The target is the XRE-family HTH domain of a DNA-binding transcriptional regulator from Microbacterium sp. RURRCA19A.

Target sequence: MPSLVRQSDPMNVDEGEHALRRKRVASSIGIFIRETREEKGLSQDSVARISGLSTHAYGCLERGVSPSGRDANPTIDTLLRVSEALEIDLYAIWRIGIRGWQRYSPR

Starting nanobody binder, numbered sequentially along the chain: EVQLVESGGGLVQPGGSLRLSCTASGMISVADEMGWYRQAPGNQRELAATIIGLRFPNYADSVKGRFTISRDKNTVYLQMNSLKPEDTAVYYCHLLNLTLSSLGIEYWGQGTQVTVSS

In silico complex, binder last:
């Protein structure tokens, strides 16, 4: 018997769930870097300058969005620079991202 | 140097609740990972719950929905509800440094006994 689970377009389903996970990852990273910066008493201006970002772009990163208003998708280089400015290892940011990605349950 | 001081263990009936706390003395970062591991007699130490930062927890499957980890900067808490005899163990506070200067250094508390028995 043929399967009743007929996928009309598995790329569309995968892209939708991927986008939701990426949104959670971006938001989680943004919250984490903001809280770390605030605990250190640093301004967004200060962290942006050290990281080589405009203050606007850095502020967007903390909100989980790109400057164009889409979900943030920073480069590895950007995350390295921000982690160095905050004096934390990129590994901490990566663990936050993994937790956001893995903790999502569509059900 | 960091020292971890635990409290809140004890004896409780099945279905009961306990709240553990652990305070770190010394230089820690909000970015460090803190949490709780447990060891029952005859078993290896195993993860119960950890938290990175102030709001990114992780739980062992055996405690999900019953345990809640939370954290102020230097103090981590474990609210343990619906306790079962299987939760009987020594609970150890744990800290993993995730800062650039101290990456990977771990600290352990001396442990606090939790006993769930009718």
């Amino acid at each position: 018997m043929p399967s009743l689970v007929r996928q009309s377009d598995p790329m569309n389903v995968d892209e939708g769930e991927h986008a939701l996970r990426r949104k959670r990852v971006a938001s989680s990273i943004g919250i984490f870097i903001r809280e770390t910066r605030e605990e250190k008493g640093l301004s967004q201006d200060s962290v942006a300058r050290i990281s080589g970002l405009s203050t606007h772009a850095y502020g967007c990163l903390e909100r989980g969005v790109s400057p164009s208003g889409r979900d943030a998708n920073p480069t590895i280089d950007t995350l390295l620079r921000v982690s160095e400015a905050l004096e934390i290892d990129l590994y901490a940011i990566w663990r936050i991202g993994i937790r956001g990605w893995q903790r999502y349950s569509p059900r | 140097e960091v020292q971890l001081v635990e409290s809140g263990g004890g004896l409780v009936q099945p279905g009961g609740s306990l709240r553990l706390s652990c305070t770190a003395s010394g230089m820690i970062s909000v970015a460090d990972e803190m949490g709780w591991y447990r060891q029952a007699p005859g078993n290896q130490r195993e993860l119960a719950a950890t938290i990175i930062g102030l709001r990114f927890p992780n739980y062992a499957d055996s405690v999900k929905g019953r345990f809640t980890i939370s954290r102020d900067k230097n103090t981590v808490y474990l609210q343990m509800n619906s306790l079962k005899p299987e939760d009987t163990a020594v609970y150890y506070c744990h800290l993993l440094n995730l800062t650039l200067s101290s990456l990977g250094i771990e600290y352990w508390g001396q442990g606090t006994q939790v006993t769930v028995s009718s």

All structures and outcomes here are computed predictions that only experiments could confirm.

Q: With the starting binder as the template, what does T to I at position 99, in CDR3, do?

A: The calculation shows no real preference, so the template stays. Threonine only grazes target E87, I88 and D89, and isoleucine grazes the first two. The added hydrophobic surface apparently finds little to cover.

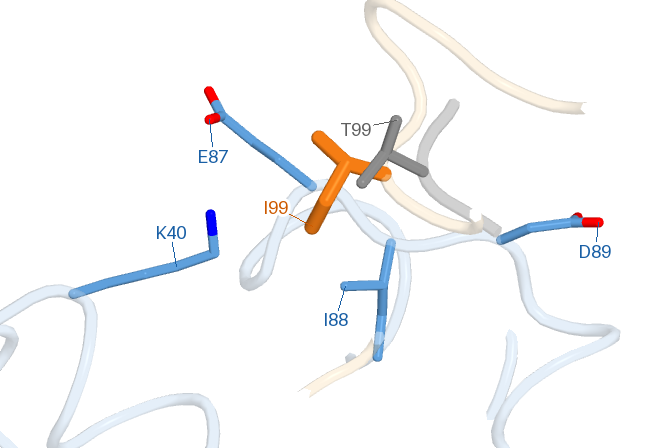
T to I at position 99, with the old side chain gray, the new one orange, and target K40, E87, I88 and D89 blue. Each close-up shows one of several predicted models, with close polar atoms joined by dashes; some don't hold up in repeat predictions, and the text doesn't count them.

Q: How does L to R at position 54, in CDR2, fare?

A: This mutant is disfavored by the calculation and set aside. Leucine lies at the fringe of target E35, where arginine could in principle pair with the acid. However, the mutant cannot be placed reliably on the target, so contacts offer no explanation.

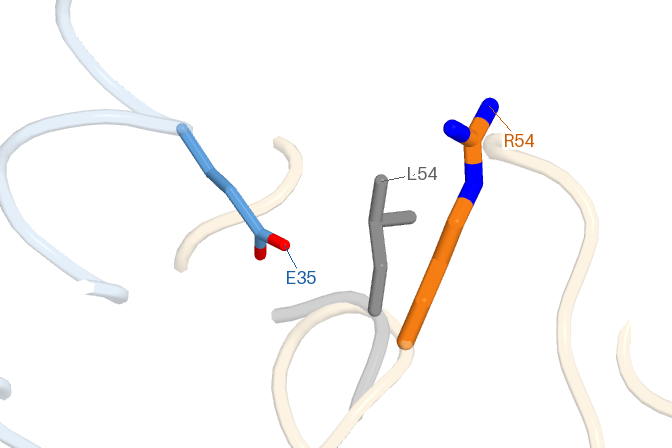
L to R at position 54, with target E35.

Q: What follows from A to N at position 31, in CDR1?

A: The calculation disfavors it. Alanine rests against target F32 and I88, while the mutant yields no dependable model of the complex. A larger, polar amide may be a poor match for this hydrophobic spot.

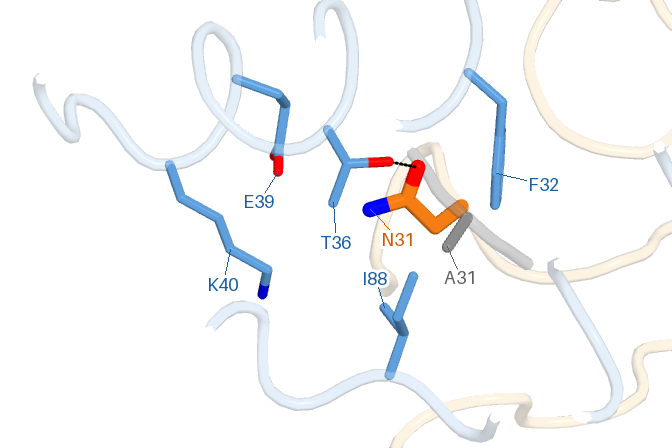
A to N at position 31, with target F32, T36, E39, K40 and I88.

Q: What is the effect of G to S at position 53, in CDR2?

A: It is neither favored nor disfavored, and glycine stays. Glycine just brushes target F32, whereas serine packs against it and hydrogen bonds to target E35. The cost of taking polar groups out of water may offset these new contacts.

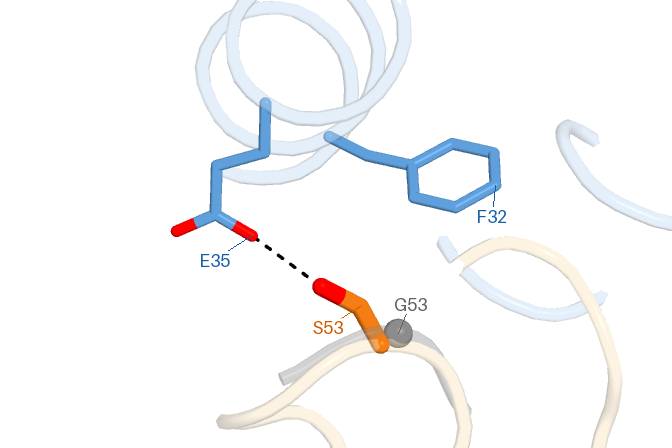
G to S at position 53, with target F32 and E35.

Q: What happens with N to P at position 58, in CDR2?

A: Proline is disfavored by the calculation. Asparagine makes marginal contact with target R99, and the mutant's placement is uncertain. Proline restricts the backbone and removes an amide hydrogen, which might disturb this stretch of the binder.

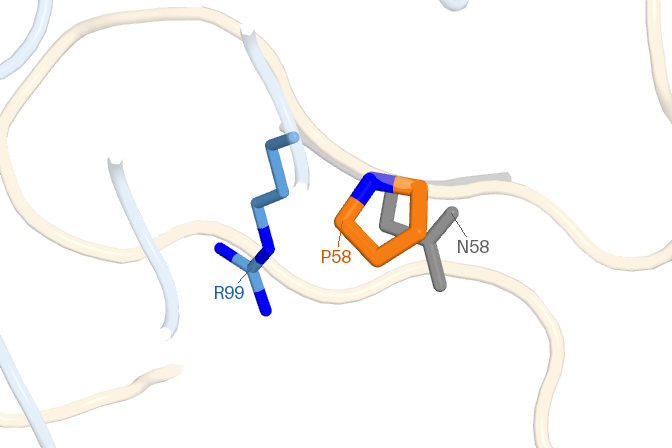
N to P at position 58, with target R99.

Q: How does L to R at position 103, in CDR3, compare with the template?

A: It is favored by the calculation and becomes the template. Leucine lies against target D89 without complementing its charge, while arginine forms a salt bridge with it. Binder L100 also gains contact with target E84. The charge pairing is the likeliest source of the improvement.

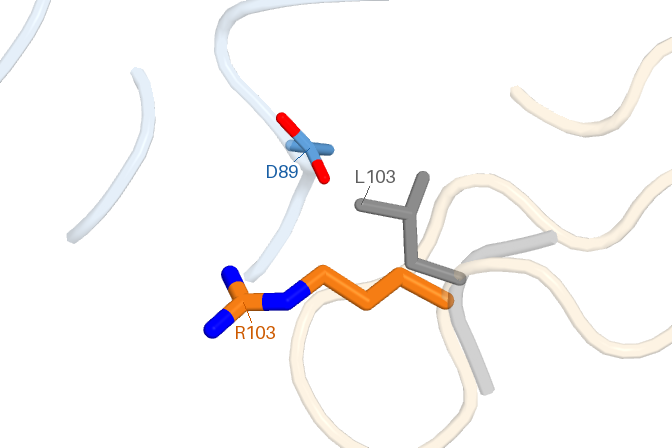
L to R at position 103, with target D89.

Q: What does N to D at position 58, in CDR2, do?

A: The calculation favors this replacement, so the template now carries D58 and R103. Where asparagine hardly reaches target R99, aspartate packs against it. A negative side chain of similar size probably suits this arginine-rich surface, without the backbone constraint of proline.

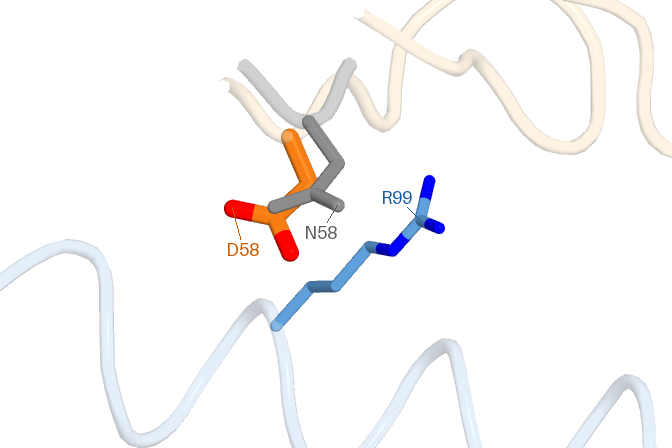
N to D at position 58, with target R99.

Q: What comes of I to G at position 51, in CDR2?

A: The mutant is strongly disfavored. Both residues only skim target R99, although binder R55 now sits near the like charge of target R34. These contacts hardly explain so large a loss. Isoleucine may instead support the binder's own fold, holding CDR2 in shape.

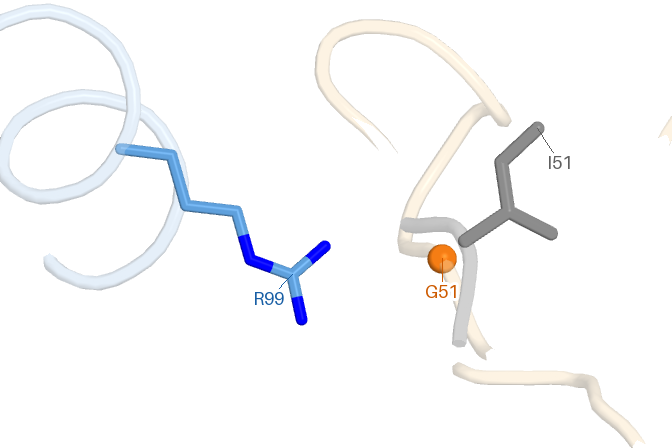
I to G at position 51, with target R99.

Q: How does P to F at position 57, in CDR2, turn out?

A: The calculation disfavors phenylalanine. Proline has a glancing contact with target R99, and the aromatic ring adds only another, with target R103. The replacement may give up useful backbone rigidity for almost no packing.

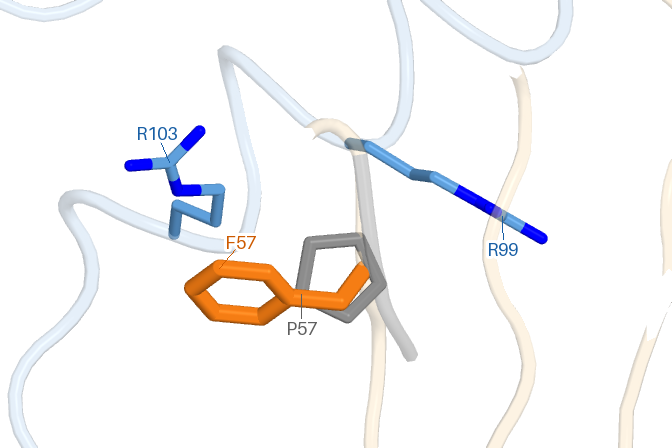
P to F at position 57, with target R99 and R103.

Q: What is the result of R to Y at position 103, in the binder's CDR3?

A: Tyrosine is disfavored, and arginine stays. The ring keeps contact with target D89 and reaches target Y91, but the salt bridge to D89 disappears. Elsewhere, binder L100 gains packing with target D89, and binder A31 loses it with target I88. Since arginine outdoes both leucine and tyrosine, charge seems to matter more than bulk here.

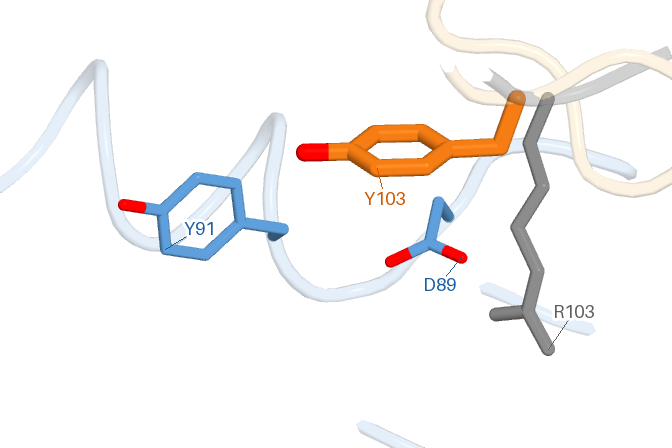
R to Y at position 103, with target D89 and Y91.

Q: What happens with L to Y at position 98, in CDR3?

A: Favored by the calculation, Y98 joins D58 and R103 in the template. Tyrosine preserves leucine's backbone hydrogen bond with target D89 and its packing against target Y91 and A92. It adds packing with D89 and a hydrogen bond to target R95. A ring with a polar tip plausibly suits this mixed surface. Meanwhile, binder L100 picks up target D89, and binder A31 no longer packs against target I88.

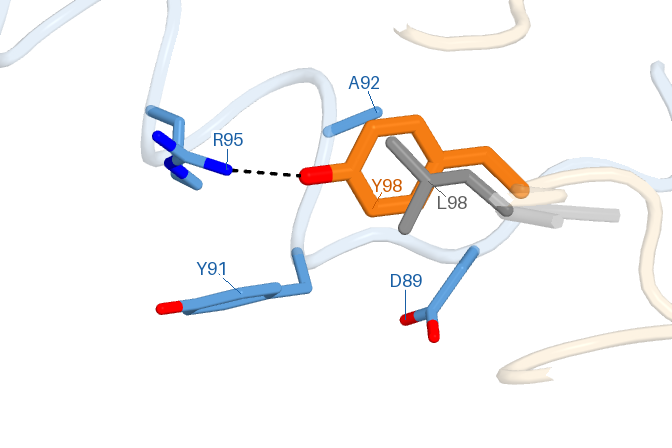
L to Y at position 98, with target D89, Y91, A92 and R95.

Q: How does E to K at position 33, in CDR1, fare?

A: The calculation disfavors it heavily. Glutamate forms salt bridges with target R95 and R99, and no trustworthy binding arrangement emerges for the mutant. Reversing the charge presumably turns attraction to those arginines into repulsion.

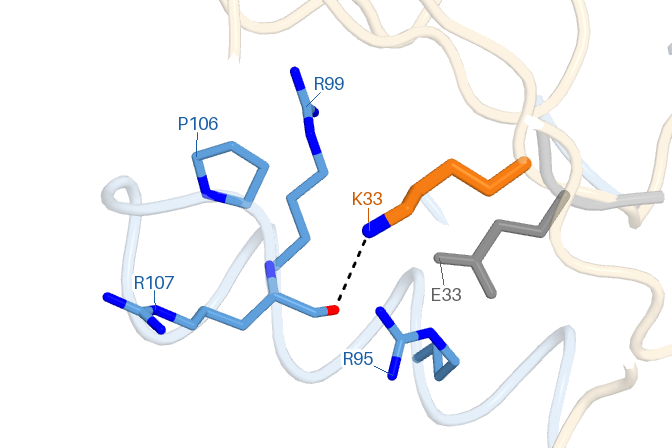
E to K at position 33, with target R95, R99, P106 and R107.

Q: What is the effect of V to P at position 30, in CDR1?

A: Proline is disfavored by a wide margin. Valine packs against target E39 and hydrogen bonds to it through the backbone. Proline keeps the packing but has no amide hydrogen to donate, and binder S29 loses its hydrogen bond to E39 too. Losing these bonds probably accounts for much of the drop.

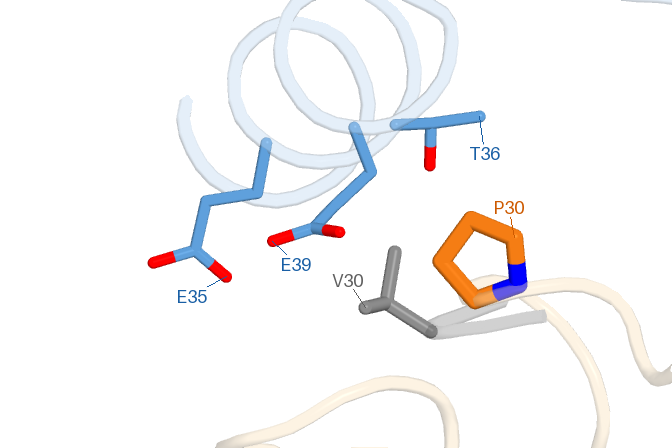
V to P at position 30, with target E35, T36 and E39.

Q: What follows from I to V at position 28, in the binder's CDR1?

A: The calculation is essentially indifferent, and isoleucine stays. Either residue has only a faint contact with target E39, so trimming one carbon appears to cost the interface little.

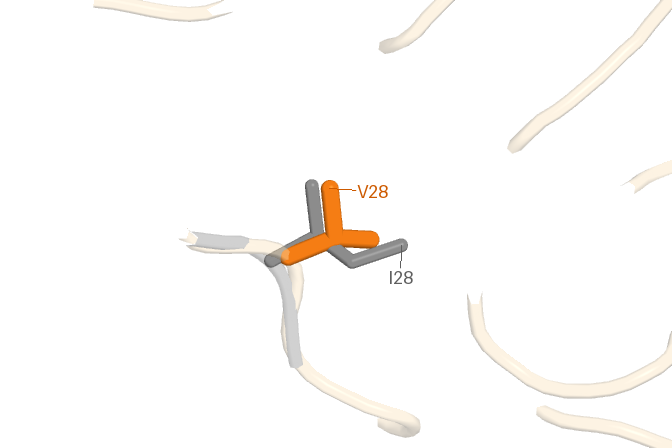
I to V at position 28, with no target residue close enough to be drawn.

Q: What does T to G at position 50, in CDR2, do?

A: This replacement is disfavored by the calculation. Threonine hydrogen bonds to target R99, which glycine scarcely contacts. The hydroxyl likely helps binder E33 hold that arginine in place.

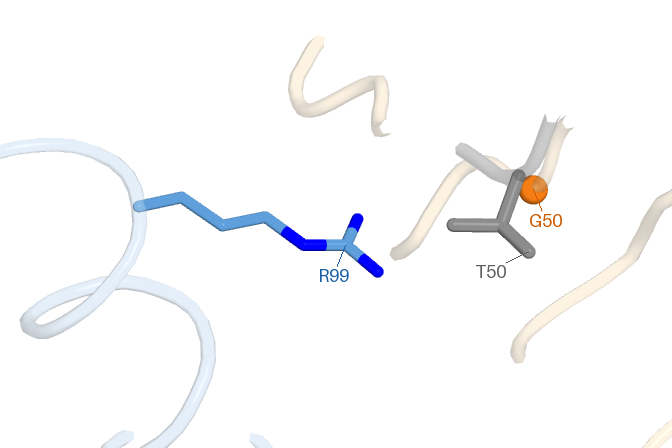
T to G at position 50, with target R99.

Q: How does I to H at position 52, in CDR2, compare with the template?

A: Histidine is strongly disfavored. Isoleucine nestles among target F32, R95, I96 and R99. Histidine hydrogen bonds to both arginines but packs only against R95, and binder E33 loses its salt bridge to R99. Binder R55 also approaches the like charge of target R34. Binder A31 and K73 gain packing with target I88 and E39, respectively, but the lost hydrophobic contacts and salt bridge seem to outweigh every gain.

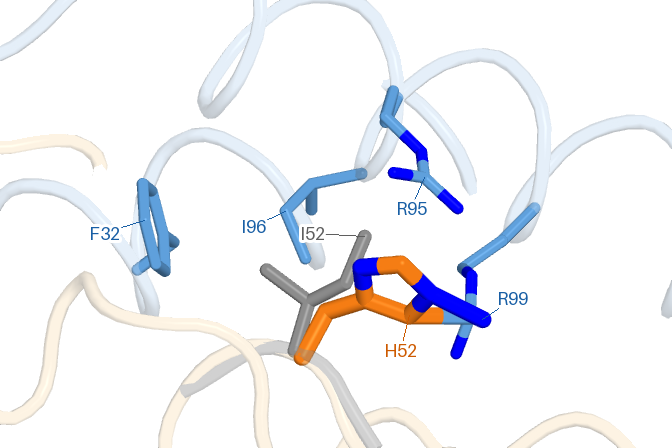
I to H at position 52, with target F32, R95, I96 and R99.

Q: What does T to I at position 99, in CDR3, do in the current template?

A: This time the calculation disfavors it, and threonine stays. Both residues lightly touch target E87 and I88, and isoleucine also brushes target K40, which does not explain the loss. The same replacement is neutral in the starting binder, so its effect may depend on the surrounding sequence.

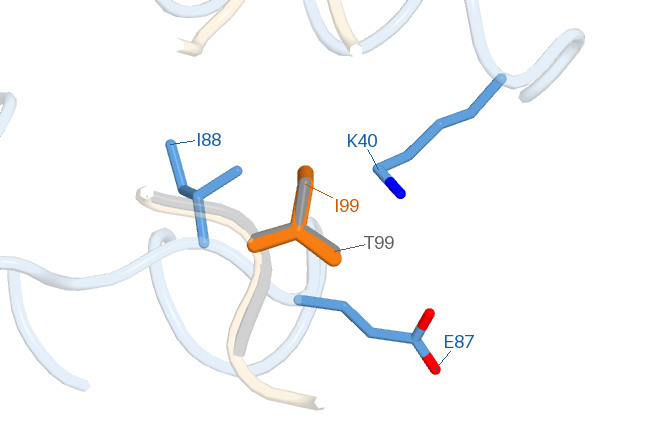
T to I at position 99, with target K40, E87 and I88.

The best design overall combines N to D at position 58, L to Y at position 98 and L to R at position 103. The calculation strongly favors it over the starting binder and models its interface with confidence.

Final sequence: EVQLVESGGGLVQPGGSLRLSCTASGMISVADEMGWYRQAPGNQRELAATIIGLRFPDYADSVKGRFTISRDKNTVYLQMNSLKPEDTAVYYCHLLNYTLSSRGIEYWGQGTQVTVSS

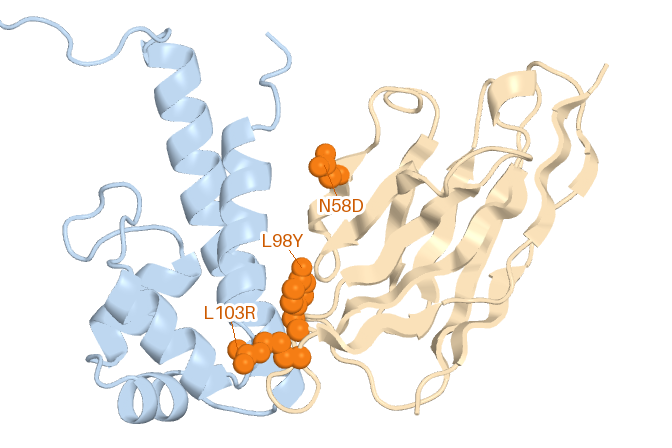
The whole final complex, with the target pale blue, the binder pale orange and the side chains that differ from the start as orange spheres.

Against this target, the predictions favor a hydrophobic center surrounded by matched charges. Binder I52 and F56 cover target F32 and I96, with the small A31 also against F32. The target's basic patch calls for acids and hydrogen-bond partners: binder E33 pairs with target R95 and R99, binder T50 bonds to R99, and in the final model binder D58 forms a salt bridge with target R103. The target's acids call for positive side chains, with binder R55, K73 and R103 meeting target E35, E39 and D89, respectively.

At binder position 98, the predictions favor tyrosine, which packs against target Y91 and A92 while hydrogen bonding to target R95. The modelled interface also rests on backbone hydrogen bonds, from binder V30 to target E39, binder Y98 to target D89, and binder L100 to target E87.

The replacements to avoid, by these predictions, are lysine at binder position 33, histidine at 52, asparagine at 31, arginine at 54, proline at 30 or 58, glycine at 50 or 51, phenylalanine at 57 and, in the final design, isoleucine at 99. Position 103 does better with arginine than with leucine or tyrosine. The favored replacements complement a nearby target charge while leaving the central packing and existing salt bridges intact.